Student: A histidine near the start of the target chain marks this site on HI_1249, an uncharacterized protein from Haemophilus influenzae.

The target sequence is: HPHAFIDIQTTPIIENNQLTGFSMKWTLDEPSSSAVIYDMKQARTKAEKQKLLDDVMGNIVSEHYFSYLYDAQNNKIKYSPRPKNYGINVQGLQLQYYFDVPLAHPQKLEKNTFSLQTYDPTYYVAMTYASKSAVDFSALSKNCQGKLIEPNVDEKIQAYASSLDKSQKNEDDSLGVMFAQKIIIQCE

The starting design, an 84-residue minibinder, is: NLDFSDEEVEKLMKNAKKFESESLDDFGNHLASDASRVEKRRAARGLKFHSPLFGAPPEEELRRVFGDAYDLLMDLLDEIKADN

Modelled complex:
């Protein structure tokens, strides 16, 4: 059962007809936001506040941005460990992390398909796109289509059963994927 | 900088304390329980990567809350690190 909820917004970054990364905004629920805001208020100097942000970004990067990107051949597509344009927005009592996830190498769009999921494998944090408008496909060229795919309901039932079955392989990362939505970018 | 009313500051403090207490209790209960080692490893991995997102407690507080389970937590984190 998750303890924290993050609403995700994702925008593919297209440069010179290549996929070069994703721009992300992660909006934390109010209780988890309050914990981060409280720490930010305790940081008195600009340097202390910057260290807080850099530490969070380092953890996100060390978990590969909680994001799992594959090409048409199911090869993992590597990210740069150096996020760009990152920071924090606060509105009311909710905090939003924003950052760009650069790919290590730009990916050709033509005759290619990409699959992206963003999730916490342990499912202590539920990461969700609140609606189809949370993914902005407007930068895609006309030979590409973007879709947001919901997880299968039967998979949710199986994920619950798997969390009770101690014999399952990949045990600490099998739960979260069952609830993960999937972005598909398919180009002719 | 962030500018909150006195009422908002009090709400922030209550929410932050509650979130931290409930999260740590749940992780600690899993680590101290008769749950499978797989479930304890999942809890350790969750704590390792999720606490820094939301504000990591100091080591002294982790030791106080987890007691004997703190050593198990460290062992599991070492296993997770070695697998990567």
């Amino acid at each position: 059962h998750p303890h924290a909820f993050i609403d995700i917004q994702t925008t593919p970054i297209i440069e010179n007809n290549q996929l070069t990364g994703f721009s992300m905004k992660w909006t934390l629920d109010e209780p988890s936001s309050s914990a981060v805001i409280y720490d930010m208020k305790q940081a008195r100097t600009k340097a202390e506040k910057q260290k807080l942000l850099d530490d969070v970004m380092g953890n996100i990067v060390s978990e590969h941005y909680f994001s799992y990107l594959y090409d048409a051949q199911n090869n993992k597509i590597k990210y740069s460990p150096r996020p760009k344009n990152y920071g924090i927005n606060v509105q009311g009592l909710q905090l939003q992390y924003y950052f760009d996830v650069p790919l290590a190498h730009p990916q050709k769009l033509e005759k290619n398909t990409f699959s992206l999921q963003t999730y916490d494998p342990t499912y202590y944090v539920a990461m969700t796109y609140a609606s189809k408008s949370a993914v902005d496909f407007s930068a895609l060229s006309k030979n590409c289509q973007g879709k947001l795919i919901e997880p299968n309901v039967d998979e949710k039932i199986q994920a619950y059963a798997s969390s009770l079955d101690k014999s399952q392989k990949n045990e600490d990362d099998s739960l979260g994927v069952m609830f993960a939505q999937k972005i598909i970018i398919q180009c002719e | 900088n962030l500018d909150f009313s006195d009422e908002e500051v009090e709400k922030l403090m209550k929410n932050a304390k509650k979130f931290e207490s409930e999260s740590l209790d749940d992780f600690g209960n899993h680590l101290a329980s008769d749950a499978s080692r797989v479930e304890k490893r999942r809890a350790a991995r969750g704590l390792k990567f999720h606490s820094p997102l939301f504000g990591a407690p100091p080591e002294e507080e982790l030791r106080r809350v987890f007691g004997d389970a703190y050593d198990l937590l460290m062992d599991l984190l070492d296993e997770i690190k070695a697998d990567n």

How should I read its variants?

Tutor: All structures and effects on binding here are computed, not measured. Each step mutates the incumbent, the best design so far, and is compared with it.

Student: What happens with the binder loop mutations F4→T and G55→N?

Tutor: Together they are predicted to be damaging. Neither the start nor this variant has a reliable placement on the target, so contacts cannot explain it. Threonine gives up an aromatic ring and asparagine limits glycine's backbone freedom, but their effects cannot be separated.

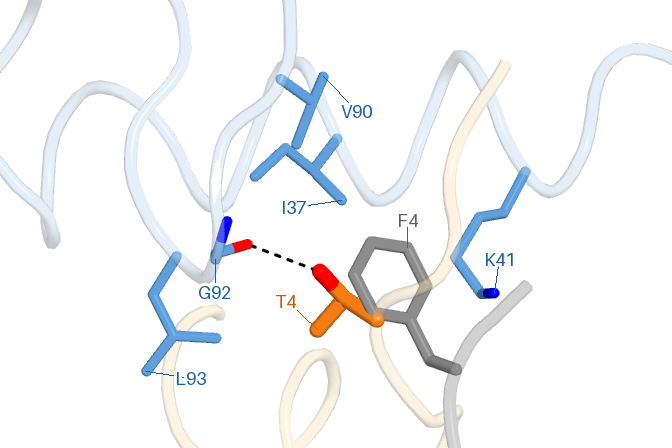
Binder F4→T is shown with target I37, K41, V90, G92 and L93, with the old side chain gray, the new one orange and target residues blue. Throughout, dashed lines are the polar contacts of just the one model drawn; the text follows the consensus of the predictions, so the two can differ.

Student: And F49→H, in the binder's second helix?

Tutor: Predicted affinity falls. Histidine keeps a ring but makes it more polar, so this position may prefer a hydrophobic side chain, though there is no dependable pose to check.

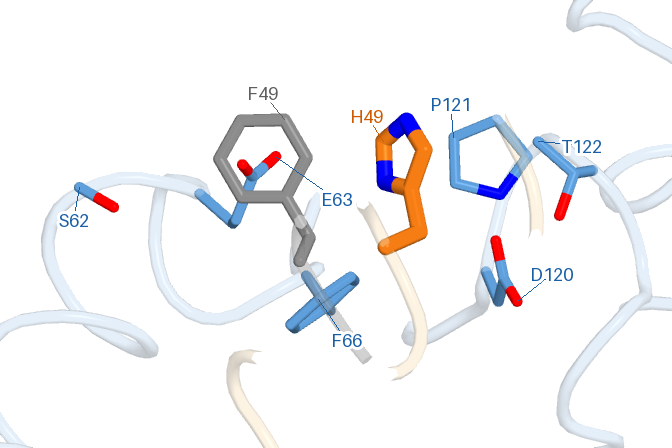
Binder F49→H is shown with target E63, F66 and D120.

Student: What about K11→Y, in the first helix?

Tutor: Predicted affinity is lower. A flexible, positively charged side chain becomes a bulky neutral ring. Losing the charge could matter, but the binder's placement remains uncertain.

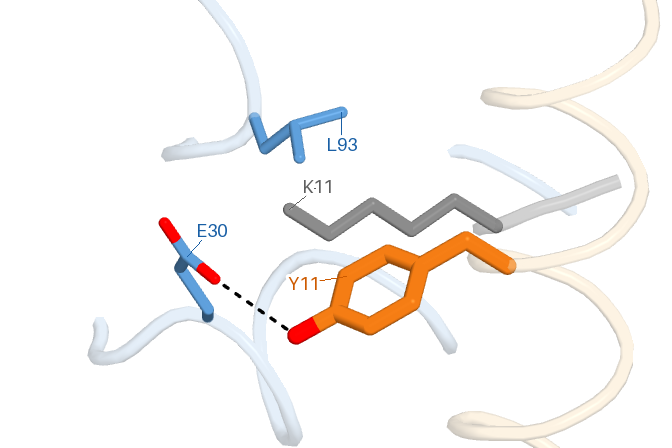
Binder K11→Y appears beside target E30 and L93.

Student: How does A16→S fare in the same helix?

Tutor: It is predicted to be damaging. No trustworthy contacts are available, although serine is more polar than alanine and less inclined to form a helix, and either might contribute.

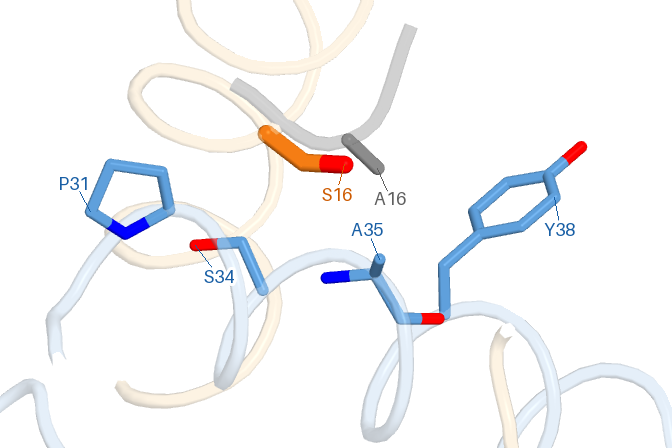
Binder A16→S is drawn with target P31, S34, A35 and Y38.

Student: What does H50→M do in the second helix?

Tutor: It lowers predicted affinity. A ring capable of hydrogen bonding gives way to a flexible, nonpolar chain. Without a settled pose, the cause stays open.

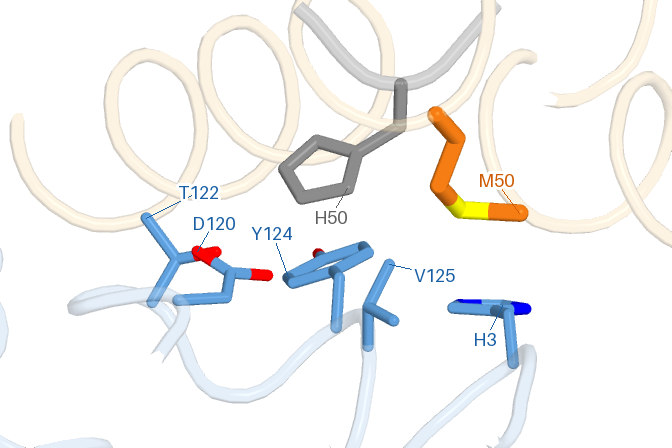
Binder H50→M is shown with target H3, D120, Y124 and V125.

Student: And M13→L, in the first helix?

Tutor: Predicted affinity is probably lower, though the comparison leaves some doubt. Both residues are hydrophobic, and branched leucine may fit differently, but neither model places the binder well enough to tell.

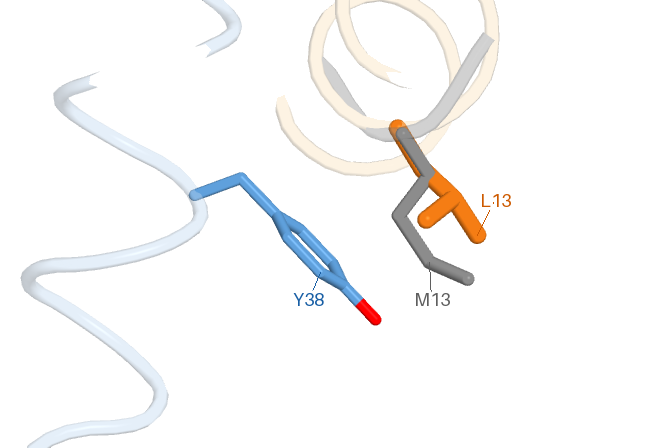
Binder M13→L appears beside target Y38.

Student: Suppose N15→S in the first helix comes with H50→F in the second?

Tutor: The pair is predicted to be tolerated, with no clear gain, so the start remains the incumbent. Compared with methionine, phenylalanine might preserve a useful ring at binder position 50. However, the two mutations could also offset each other, and the pose is still unresolved.

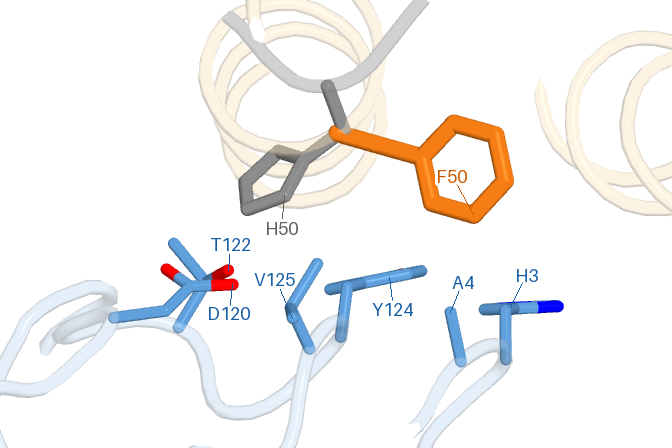
Binder H50→F is drawn with target H3, A4, Y124 and V125.

Student: What follows from V38→A, in the second helix?

Tutor: Predicted affinity rises, and this variant becomes the incumbent. The binder now has a credible pose, in which its A38 only grazes target Q168 and E171. Such light contact hardly explains the gain. Alanine may help by favoring the helix more than valine does, or by taking up less room.

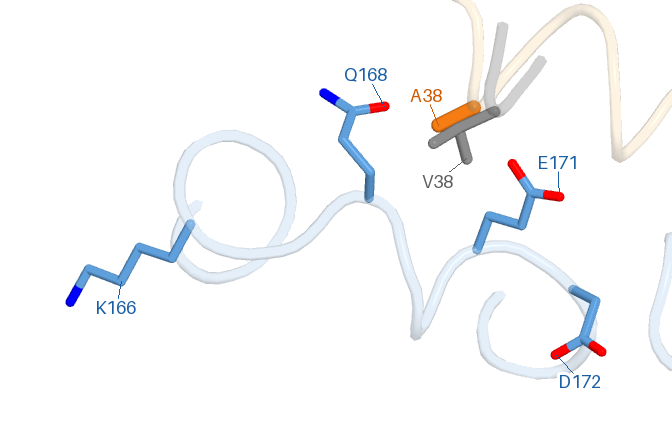
Binder V38→A is shown with target K166, Q168, E171 and D172.

Student: With A38 carried forward, what about R41→N, a turn along that helix?

Tutor: Predicted affinity falls steeply. In the incumbent, binder R41 lies against target E171 and forms a salt bridge with it, whereas the variant has no reliable placement. Short, neutral asparagine presumably cannot replace arginine's reach and charge, and R41 stays.

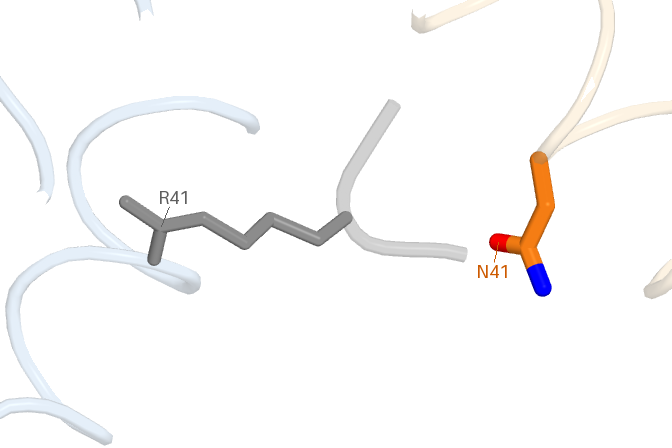
Binder R41→N is shown with the old binder laid onto the new pose and no target residue close enough to draw.

Student: How do E8→Y and F27→V fare together in the first helix?

Tutor: They are predicted to be severely damaging. Beforehand, binder E8 rests against target L93, and binder F27 against target H3 and Y124. Afterwards the pose is uncertain. Valine may be too small to reach those rings, or tyrosine may crowd the leucine, but neither mutation can be blamed alone.

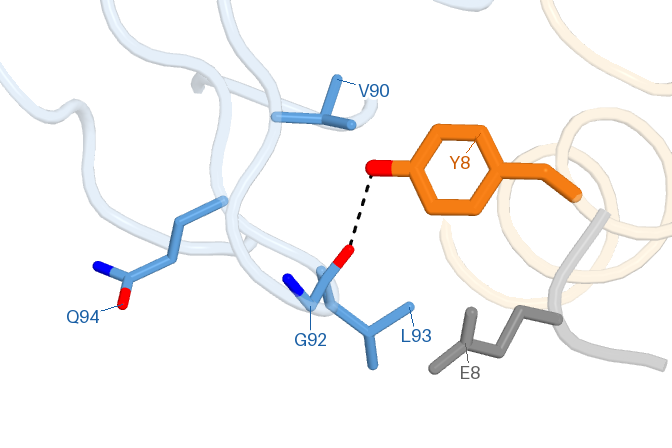
Binder E8→Y is shown with target V90, G92, L93 and Q94, with the old binder laid onto the new pose.

Student: And L12→I with F49→I, one in each helix?

Tutor: This step is predicted to be advantageous, and both mutations join A38 in the incumbent. Binder I12 meets target S34, I37 and L93, just as leucine does. Binder I49 keeps phenylalanine's contacts with target E63 and F66 and adds D120. The credit cannot be divided, but alongside the histidine result, this suggests that position 49 needs hydrophobicity more than a ring.

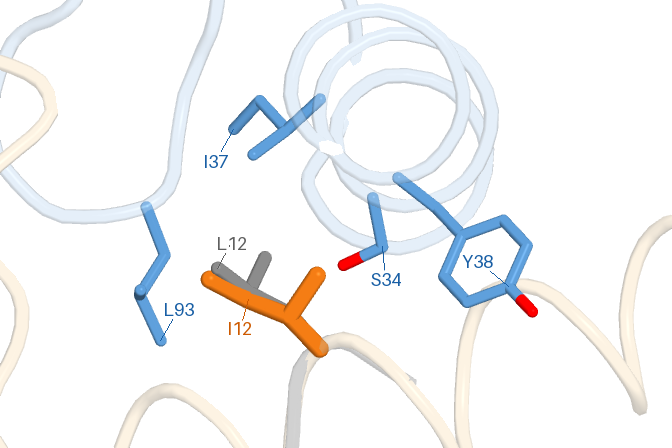
Binder L12→I appears with target S34, I37, Y38 and L93.

Student: What does S23→Q do in the first helix?

Tutor: Predicted affinity is essentially unchanged, so the incumbent keeps S23. Serine touches target H3, the histidine you mention, and glutamine adds hydrogen bonds to its side chain and backbone. Binder L2 also gains contact with target V90, and binder A38 with target E171. However, binder D26 loses its own hydrogen bond to that histidine, while binder R42 and I49 lose contact with target L175 and E63, respectively. The gains and losses plausibly cancel.

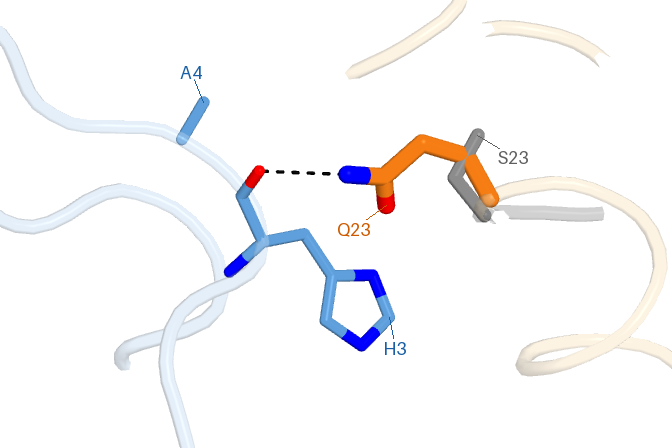
Binder S23→Q is drawn beside target H3 and A4.

Student: What about I12→K, in that same helix?

Tutor: Predicted affinity is far lower, and I12 is retained. Isoleucine nestles against target S34, I37 and L93, while the lysine variant has no convincing pose. This largely nonpolar patch accommodates leucine or isoleucine, so the likely problem is burying a charge there.

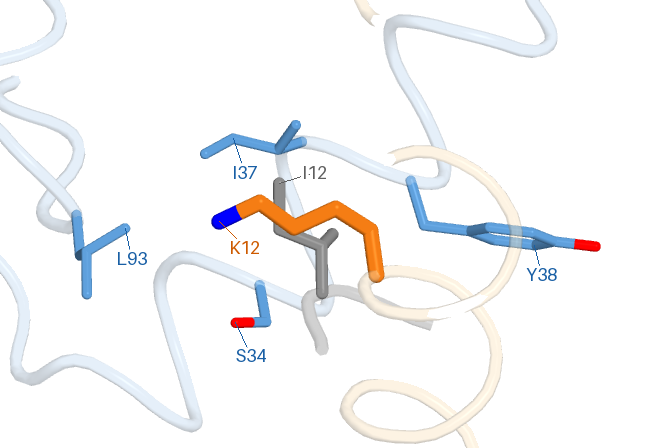
Binder I12→K appears with target S34, I37, Y38 and L93.

Student: And P52→E, in the second helix?

Tutor: Predicted affinity rises sharply, making this the incumbent. Proline simply touches target N59. Binder E52 keeps that contact, adds a backbone hydrogen bond to N59 and reaches target E63. Elsewhere, binder E20 gains contact with target A35, and binder I49 loses target E63. Proline lacks a backbone NH, so freeing the backbone may explain the benefit, apparently outweighing the proximity of two negative charges, binder E52 and target E63.

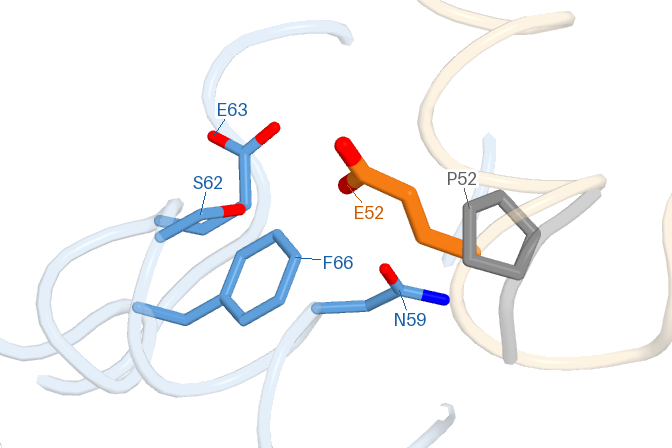
Binder P52→E is shown with target N59, S62, E63 and F66.

Student: Which design ranks best overall?

Tutor: The one carrying L12→I, V38→A, F49→I and P52→E, with a confidently modelled interface and far higher predicted affinity than the start.

Its sequence is: NLDFSDEEVEKIMKNAKKFESESLDDFGNHLASDASRAEKRRAARGLKIHSELFGAPPEEELRRVFGDAYDLLMDLLDEIKADN

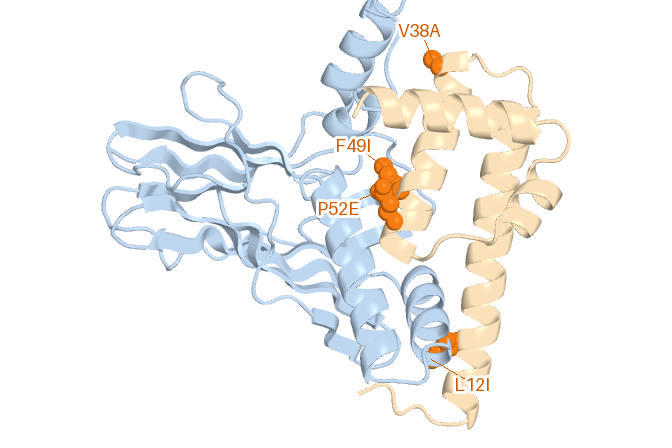
The whole final complex shows the target in pale blue, the binder in pale orange and the side chains that differ from the start as orange spheres.

Student: So what does this target want from a binder?

Tutor: The predictions favor a broad hydrophobic face. Binder F4 and I12 cover target I37 and L93, binder F19 and F27 flank target H3, and binder I49 and L53 meet target F66. Binder F54 lies against target L28, V36 and V125. Polar links complete the interface: binder K11 and K48 form salt bridges with target E30 and E63, respectively, binder D26 hydrogen bonds to target H3, and binder R42 to the backbone of target T122. Many of these roles rest on the modelled structure alone.

On the binder, the comparisons favor alanine at 16 and 38, branched hydrophobic residues at 12 and 49, and glutamate over proline at 52. They also favor keeping K11 and R41, although the latter's salt bridge is not among the best design's contacts. They argue against lysine at 12, histidine at 49 and methionine at 50, and against assuming that a new hydrogen bond helps when another is lost.